Engineer: How does an antibody grip helices crowded with carboxylates, which are costly to pull out of water without a partner? The target is an Archaeoglobus NTP pyrophosphohydrolase MazG-like domain-containing protein.

Target: MDYSQLAEKFIKEMYAKYMKRVNKPGNTPQPWYDFPREQLLSRLFEEIEELRGAVDKGDDENLKDELLDVANFCMYLWGKLTYLG

Starting antibody Fv: VH: EVQLQESGPSLVKPSQTLSLTCSVTGDLVDSDRWSWIRKFPGNKLEYMGYINYKGYPYYHPSLKSRISITRDTSKNQHYLQLSSVTTEDTATYYCANREGDYWGEGTLVTVSA VL: DIVLTQSPATLSVTPGDSVSLSCRASQSVMAFLHWYQQKSHESPRLLIKYANQRDSGIPSRFSGSGSGTDFTLSINSVETEDFGMYFCQQVKTSLRTFGGGTKLEIK

Modelled complex:
Amino acid sequence: MDYSQLAEKFIKEMYAKYMKRVNKPGNTPQPWYDFPREQLLSRLFEEIEELRGAVDKGDDENLKDELLDVANFCMYLWGKLTYLG
Amino acid sequence: EVQLQESGPSLVKPSQTLSLTCSVTGDLVDSDRWSWIRKFPGNKLEYMGYINYKGYPYYHPSLKSRISITRDTSKNQHYLQLSSVTTEDTATYYCANREGDYWGEGTLVTVSA
Amino acid sequence: DIVLTQSPATLSVTPGDSVSLSCRASQSVMAFLHWYQQKSHESPRLLIKYANQRDSGIPSRFSGSGSGTDFTLSINSVETEDFGMYFCQQVKTSLRTFGGGTKLEIK
């Protein structure tokens, strides 16, 4: 499996996670537009703390799930800074 | 609109376990992070901990040996248990979402013999 | 642990005055600071998020400023409904520590 194949699989998992969140009542479908930079950054730090909790408990399934949340908030923040000012 | 309501006993004896319920309406308990906060006599607020949308709890280190935060998705409730209480645990207890947009009315719990 | 020190402890003012409430952190919290109001017999109400962002429905007379260790809540032309307690909260760490509060009271 090369880099491109791994990236494609990871992006598909990130998208599935995103869709699960935006289909819930009260959630914003476009966090990169709808949240200020500081809120996106705070949310990222929360997911990192929960990631550490998964590591401490040895819970690999939860760890994989938290990695997807972290990656999505990284992408939202990066996209905001790169394309939206 | 999201509404939160605390319920439980208003009087607890020392060494017992304090148990409180937060009932959530207008949102699903597995769709947000839900916190417990308490306000001591003298207006000091303490963030006790929260439960995330997957049911994993996170606690203030000073309370970690005594605190339990859990939930029941079928009842749309989350719960606080604090064991081995003393008179210093007398406070008004609030449930809130982690962002702080929604708070319950608070419930005064007195720990007294 | 991050300690938040609020000053003054009590501030006595006449309606119409403009006031500033201080919150100082023992170490940098960047912009991760919230401000709450709590009136007698009410739950805390979120006023300002992330140092300077008014929460939905908060009157424009409330504003927040600062970053790092020094933060200010300003109330331009205090109204009678503004009297009560004001708390800052750091949201940088999972401890989400509160300050000791400032009581805003009528002179």

Analyst: Charges and hydrogen bonds can offset that cost. All structures and binding effects here are computed, not measured. Numbering is sequential along each chain, and residues without a heavy-chain or light-chain label are the target's. Each trial is compared with the template, the best design so far.

Engineer: Tell me if light-chain Phe32Arg/Arg96Val compromises binding.

Analyst: Yes, predicted binding is compromised. Light-chain Phe32 rests against Leu41, Ser42 and Phe45, while light-chain Arg96 forms a salt bridge with Glu46. The variant cannot be placed reliably. Adding charge beside a hydrophobic patch or removing an acid's partner could each hurt.

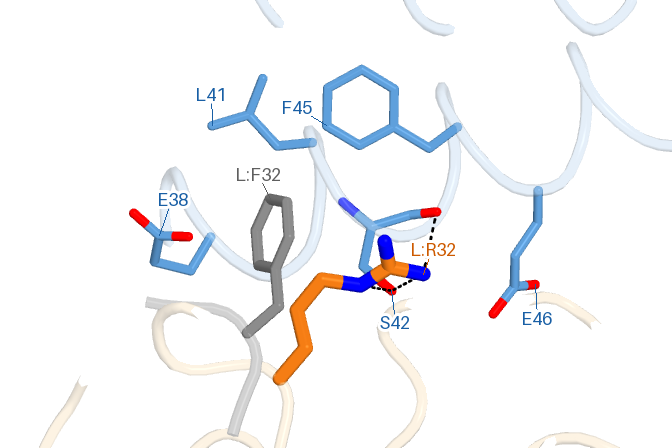
Light-chain Phe32Arg, with the old side chain gray, the new one orange, and target residues including Leu41 and Phe45 blue. Throughout, dashed lines are the polar contacts of just the one model drawn; some don't hold up in repeat predictions, and the text doesn't count them.

Engineer: What is the net effect of light-chain Tyr50His?

Analyst: A net loss in predicted binding. The tyrosine lies across Glu38, Gln39 and Ser42. A smaller ring may cover them less well, though the variant's geometry is uncertain.

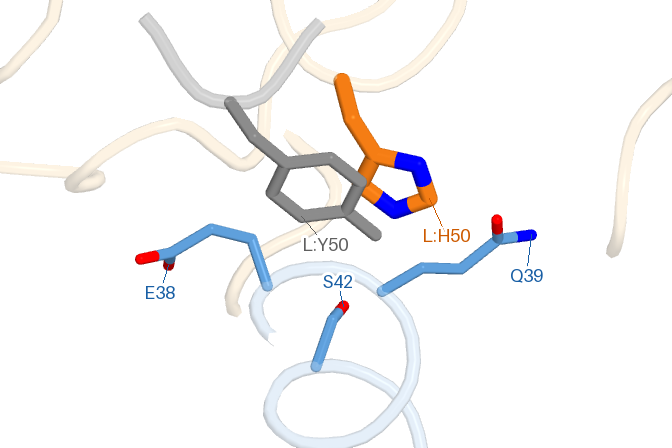
Light-chain Tyr50His beside Glu38, Gln39 and Ser42.

Engineer: Does light-chain Phe32Leu bind more tightly than the template?

Analyst: Yes, it is predicted to, and it becomes the template. Leucine keeps Phe45 and trades Leu41 and Ser42 for Glu38, while light-chain Ser94 now reaches Glu49. A smaller hydrophobic group may let the neighbouring loop settle closer.

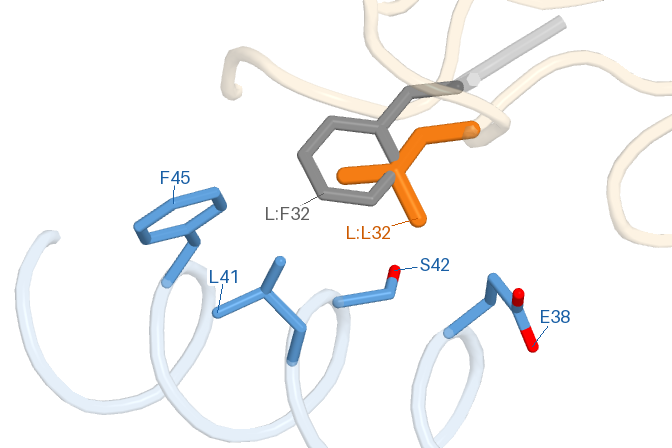
Light-chain Phe32Leu with Glu38, Leu41, Ser42 and Phe45.

Engineer: Does binding get worse or better with heavy-chain Pro57Ala?

Analyst: Most likely neither, by prediction, so proline stays. It only grazes target Lys57, and alanine makes no lasting contact.

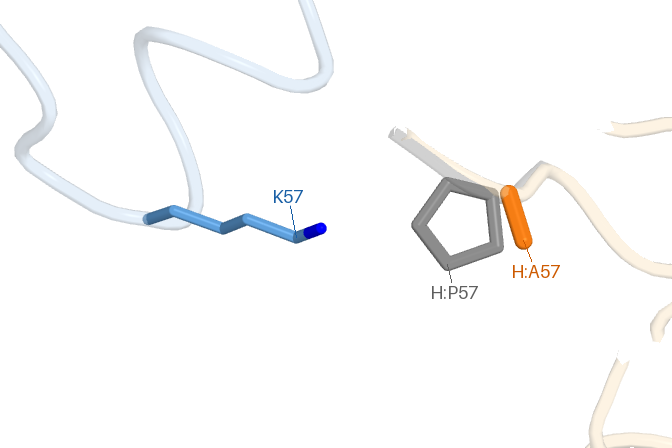
Heavy-chain Pro57Ala near target Lys57.

Engineer: Does heavy-chain Tyr53Trp/light-chain Ser94Gln bind more tightly or more loosely?

Analyst: Far more loosely, in the predictions. The tyrosine leans on and hydrogen-bonds to Arg21, and the serine touches Glu49. Both replacements are bulkier and might crowd the interface, but no dependable structure emerges, and neither can be blamed alone.

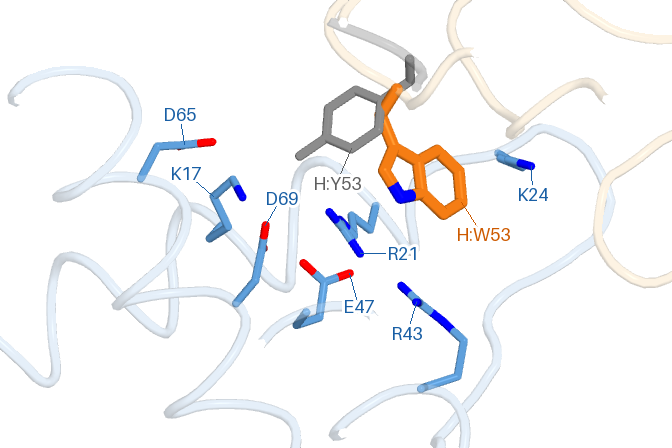
Heavy-chain Tyr53Trp with Lys17, Arg21 and Asp69.

Engineer: True or false: light-chain Ser94Ala would favor binding.

Analyst: True, as computed, and the change is kept. Alanine sits against Glu49 just as serine does, so the contacts do not explain the gain.

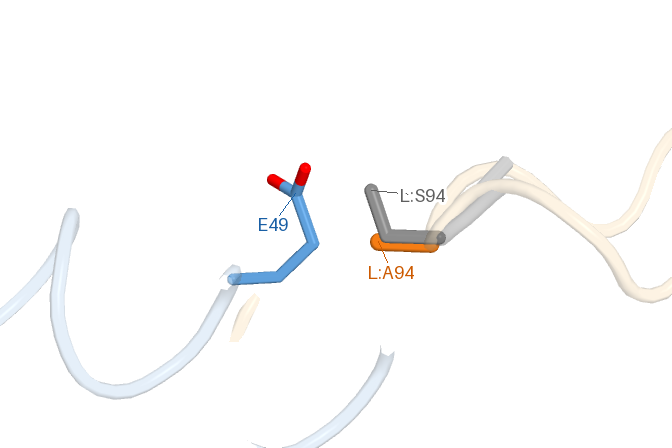
Light-chain Ser94Ala beside Glu49.

Engineer: Tell me if heavy-chain Arg33His/Tyr58Asn compromises binding.

Analyst: Yes, modelled binding weakens. The arginine forms salt bridges with Glu46, Glu47 and Glu50, whereas histidine merely brushes Arg43 and Glu46. Asparagine loses the tyrosine's packing against Glu50. New hydrogen bonds elsewhere, to Lys17 and Glu49, apparently cannot make up for leaving the acidic cluster less well partnered.

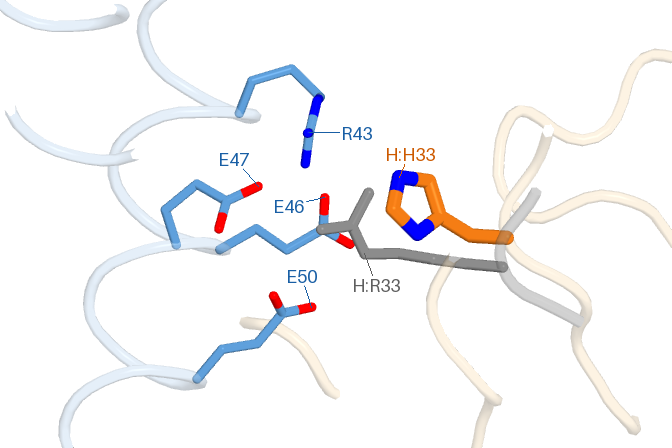
Heavy-chain Arg33His with Arg43, Glu46, Glu47 and Glu50.

Engineer: What is the net effect of light-chain Lys92Ile/Thr93Arg?

Analyst: A net gain in predicted binding, and both enter the template. Isoleucine keeps the lysine's contact with Phe45, offering that ring a wholly nonpolar partner. Arginine reaches Glu49, where threonine had no stable contact. Heavy-chain Arg98 also gains a hydrogen bond to Ser42. Either change could be responsible.

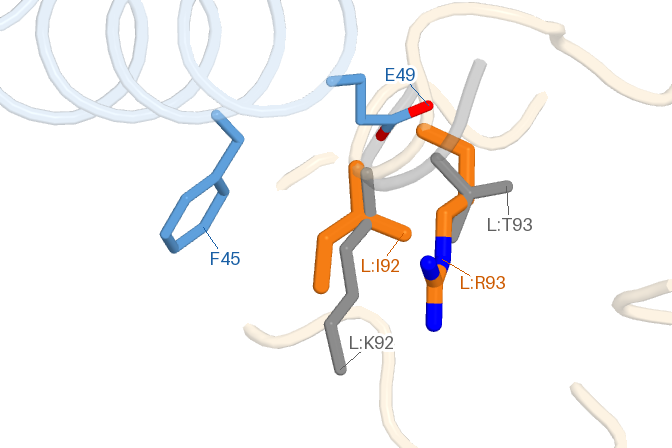
Light-chain Lys92Ile/Thr93Arg with Phe45 and Glu49.

Engineer: Does light-chain Tyr50Asn/Ala94Ser bind more tightly than the template?

Analyst: No, predicted binding is far weaker. The tyrosine covers Glu38 and Gln39, while the alanine nestles against Glu46 and Glu49, its backbone hydrogen-bonding to the latter. The variant's arrangement is unresolved, but it removes a ring and reverses an earlier gain, and both may matter.

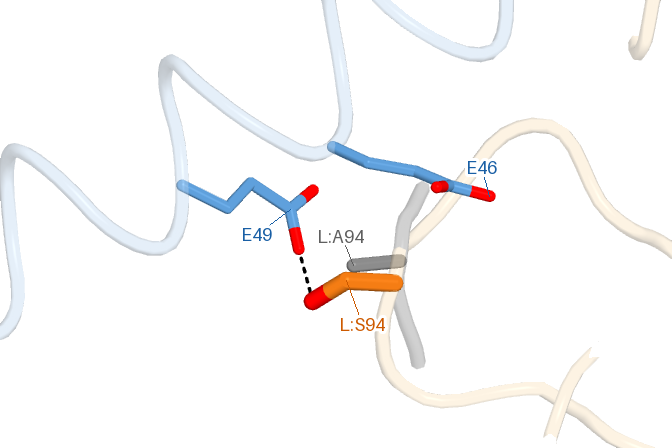
Light-chain Ala94Ser beside Glu46 and Glu49.

Engineer: Does binding get worse or better with heavy-chain Arg33Phe/Arg98Asp?

Analyst: Much worse, the predictions say. Both arginines pair with Glu46, and the first also with Glu47 and Glu50. No trustworthy placement results, but removing two positive charges and adding a negative one plausibly turns attraction into repulsion.

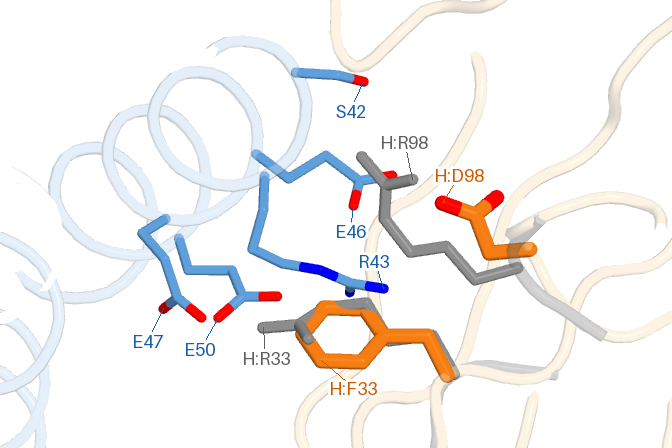
Heavy-chain Arg33Phe/Arg98Asp with Arg43, Glu46, Glu47 and Glu50.

Engineer: Does heavy-chain Tyr56His bind more tightly or more loosely?

Analyst: Neither; it is expected to bind about as well, so tyrosine stays. Both rings rest on Asn62, and the hydrogen bond moves from Asp59 to Asn62, seemingly an even exchange.

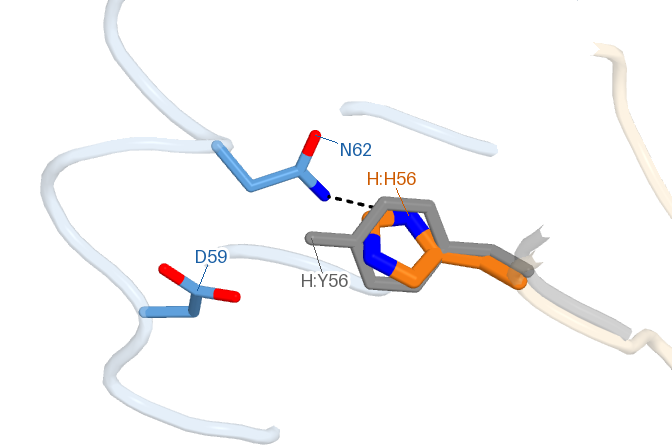
Heavy-chain Tyr56His beside Asp59 and Asn62.

Engineer: True or false: heavy-chain Tyr53Thr/Arg98Gln would favor binding.

Analyst: True, by prediction, and both are carried forward. Threonine gives up the tyrosine's hydrogen bonds to Lys17, Arg21 and Asp69. Glutamine replaces the salt bridge to Glu46 with a hydrogen bond and removes a positive charge beside Arg43. Heavy-chain Asp27 also gains a salt bridge with Lys24. That bridge and reduced repulsion may outweigh the losses, though the two changes cannot be separated.

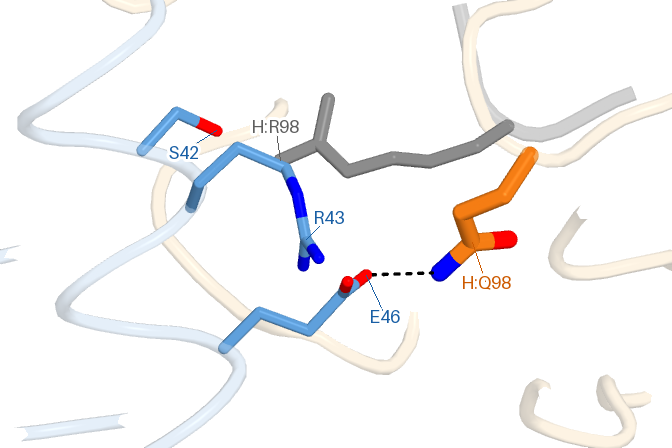
Heavy-chain Arg98Gln with Ser42, Arg43 and Glu46.

Engineer: Tell me if light-chain Arg93Pro compromises binding.

Analyst: Yes, computed binding falls sharply. In this template the arginine both lies against Glu49 and forms a salt bridge with it. Proline does neither, and its rigid backbone may also distort the loop.

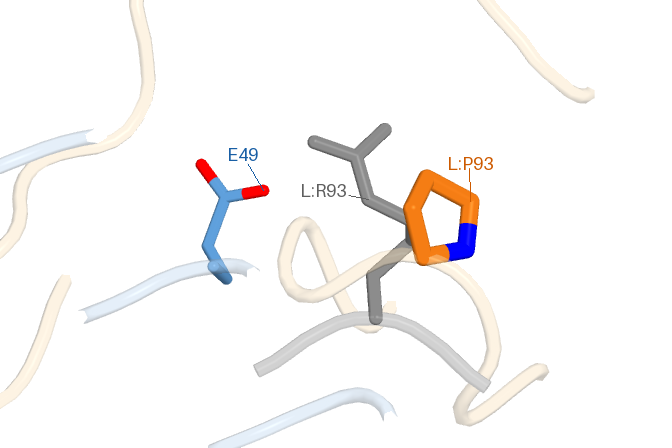
Light-chain Arg93Pro beside Glu49.

Engineer: What is the net effect of heavy-chain Asn52Phe/light-chain Tyr50Phe?

Analyst: A large net loss in predicted binding. Heavy-chain Phe52 presses against Glu50 and Glu66 without the asparagine's hydrogen bond to Glu50, and heavy-chain Lys54 loses its bond to Asn62. Light-chain Phe50 keeps Glu38 and Gln39 but loses Pro36. Covering carboxylates with a nonpolar ring is a plausible cost, although the missing tyrosine hydroxyl may contribute.

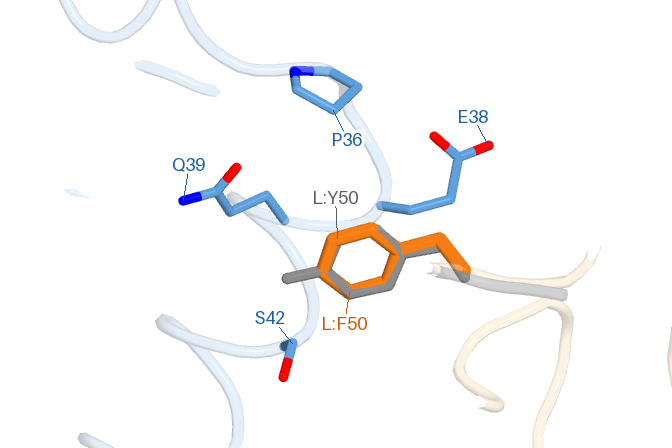
Light-chain Tyr50Phe with Pro36, Glu38 and Gln39.

Engineer: Does heavy-chain Tyr50Phe/Tyr58Gly bind more tightly than the template?

Analyst: No, modelled binding is much weaker. Both tyrosines touch Glu50, and heavy-chain Tyr50 also hydrogen-bonds to it and contacts Glu46. Neither replacement stays in touch with the target. Heavy-chain Gln98 lets go of Glu46 and light-chain Arg93 of Glu49, suggesting that the disturbance spreads.

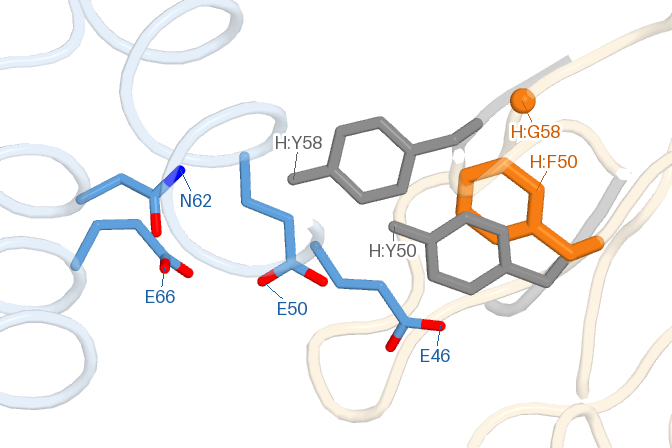
Heavy-chain Tyr50Phe/Tyr58Gly with Glu46 and Glu50.

Engineer: Does binding get worse or better with heavy-chain Lys54Arg?

Analyst: Most likely neither, as computed, so lysine stays. Both side chains hydrogen-bond to Asn62 and pair with Asp65, Glu66 and Asp69. Arginine adds a salt bridge to Glu50 but approaches the positive Arg21, and heavy-chain Asp27 loses Lys24. These effects may cancel.

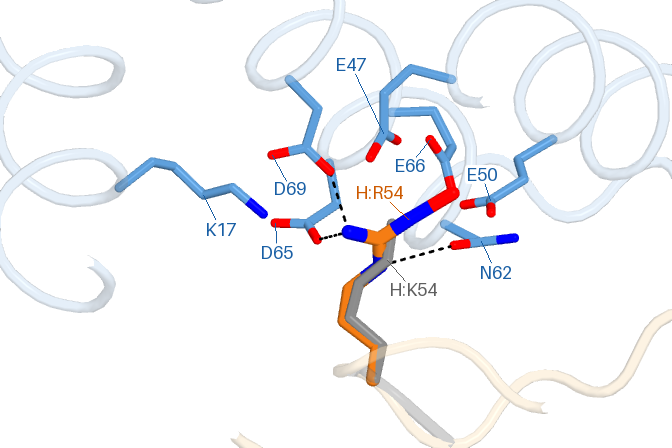
Heavy-chain Lys54Arg with Glu50, Asn62, Asp65, Glu66 and Asp69.

Engineer: Which design is best overall?

Analyst: The one with heavy-chain Tyr53Thr/Arg98Gln and light-chain Phe32Leu/Lys92Ile/Thr93Arg/Ser94Ala. Its interface is confidently modelled, and its predicted binding is far better than the starting design's.

Final sequence: VH: EVQLQESGPSLVKPSQTLSLTCSVTGDLVDSDRWSWIRKFPGNKLEYMGYINTKGYPYYHPSLKSRISITRDTSKNQHYLQLSSVTTEDTATYYCANQEGDYWGEGTLVTVSA VL: DIVLTQSPATLSVTPGDSVSLSCRASQSVMALLHWYQQKSHESPRLLIKYANQRDSGIPSRFSGSGSGTDFTLSINSVETEDFGMYFCQQVIRALRTFGGGTKLEIK

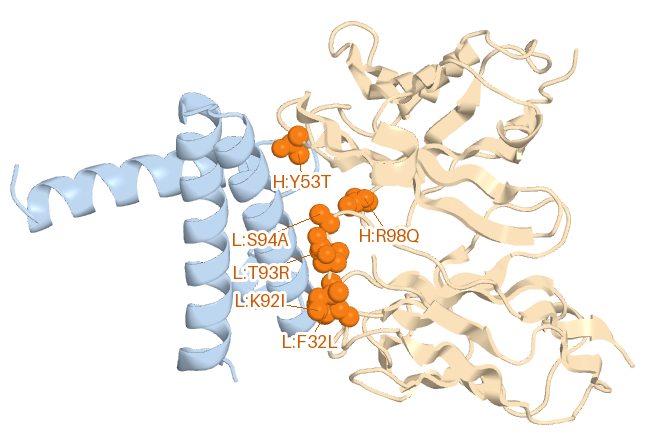
The whole final complex, with the target pale blue, the binder pale orange, and side chains that differ from the start as orange spheres.

Engineer: What does this target want from a binder?

Analyst: The predictions favor positive charges aimed at particular acids: heavy-chain Arg33 and light-chain Arg96 at Glu46, light-chain Arg93 at Glu49, and lysine or arginine at heavy-chain 54 for Asp65, Glu66 and Asp69. Beside Arg43, they favor neutral heavy-chain Gln98, at least together with the smaller heavy-chain Thr53. Around Glu50, they favor hydrogen-bond donors, heavy-chain Tyr50 and Asn52, backed by the ring of heavy-chain Tyr58.

Elsewhere, the preferred design surrounds Phe45 with nonpolar light-chain Met30, Leu32 and Ile92, fits small light-chain Ala94 against Glu49, and lays light-chain Tyr50 over Pro36, Glu38 and Gln39. The predictions argue against shrinking that tyrosine, putting proline at light-chain 93, or replacing the acids' partners with nonpolar or acidic groups, though that last lesson rests largely on paired changes.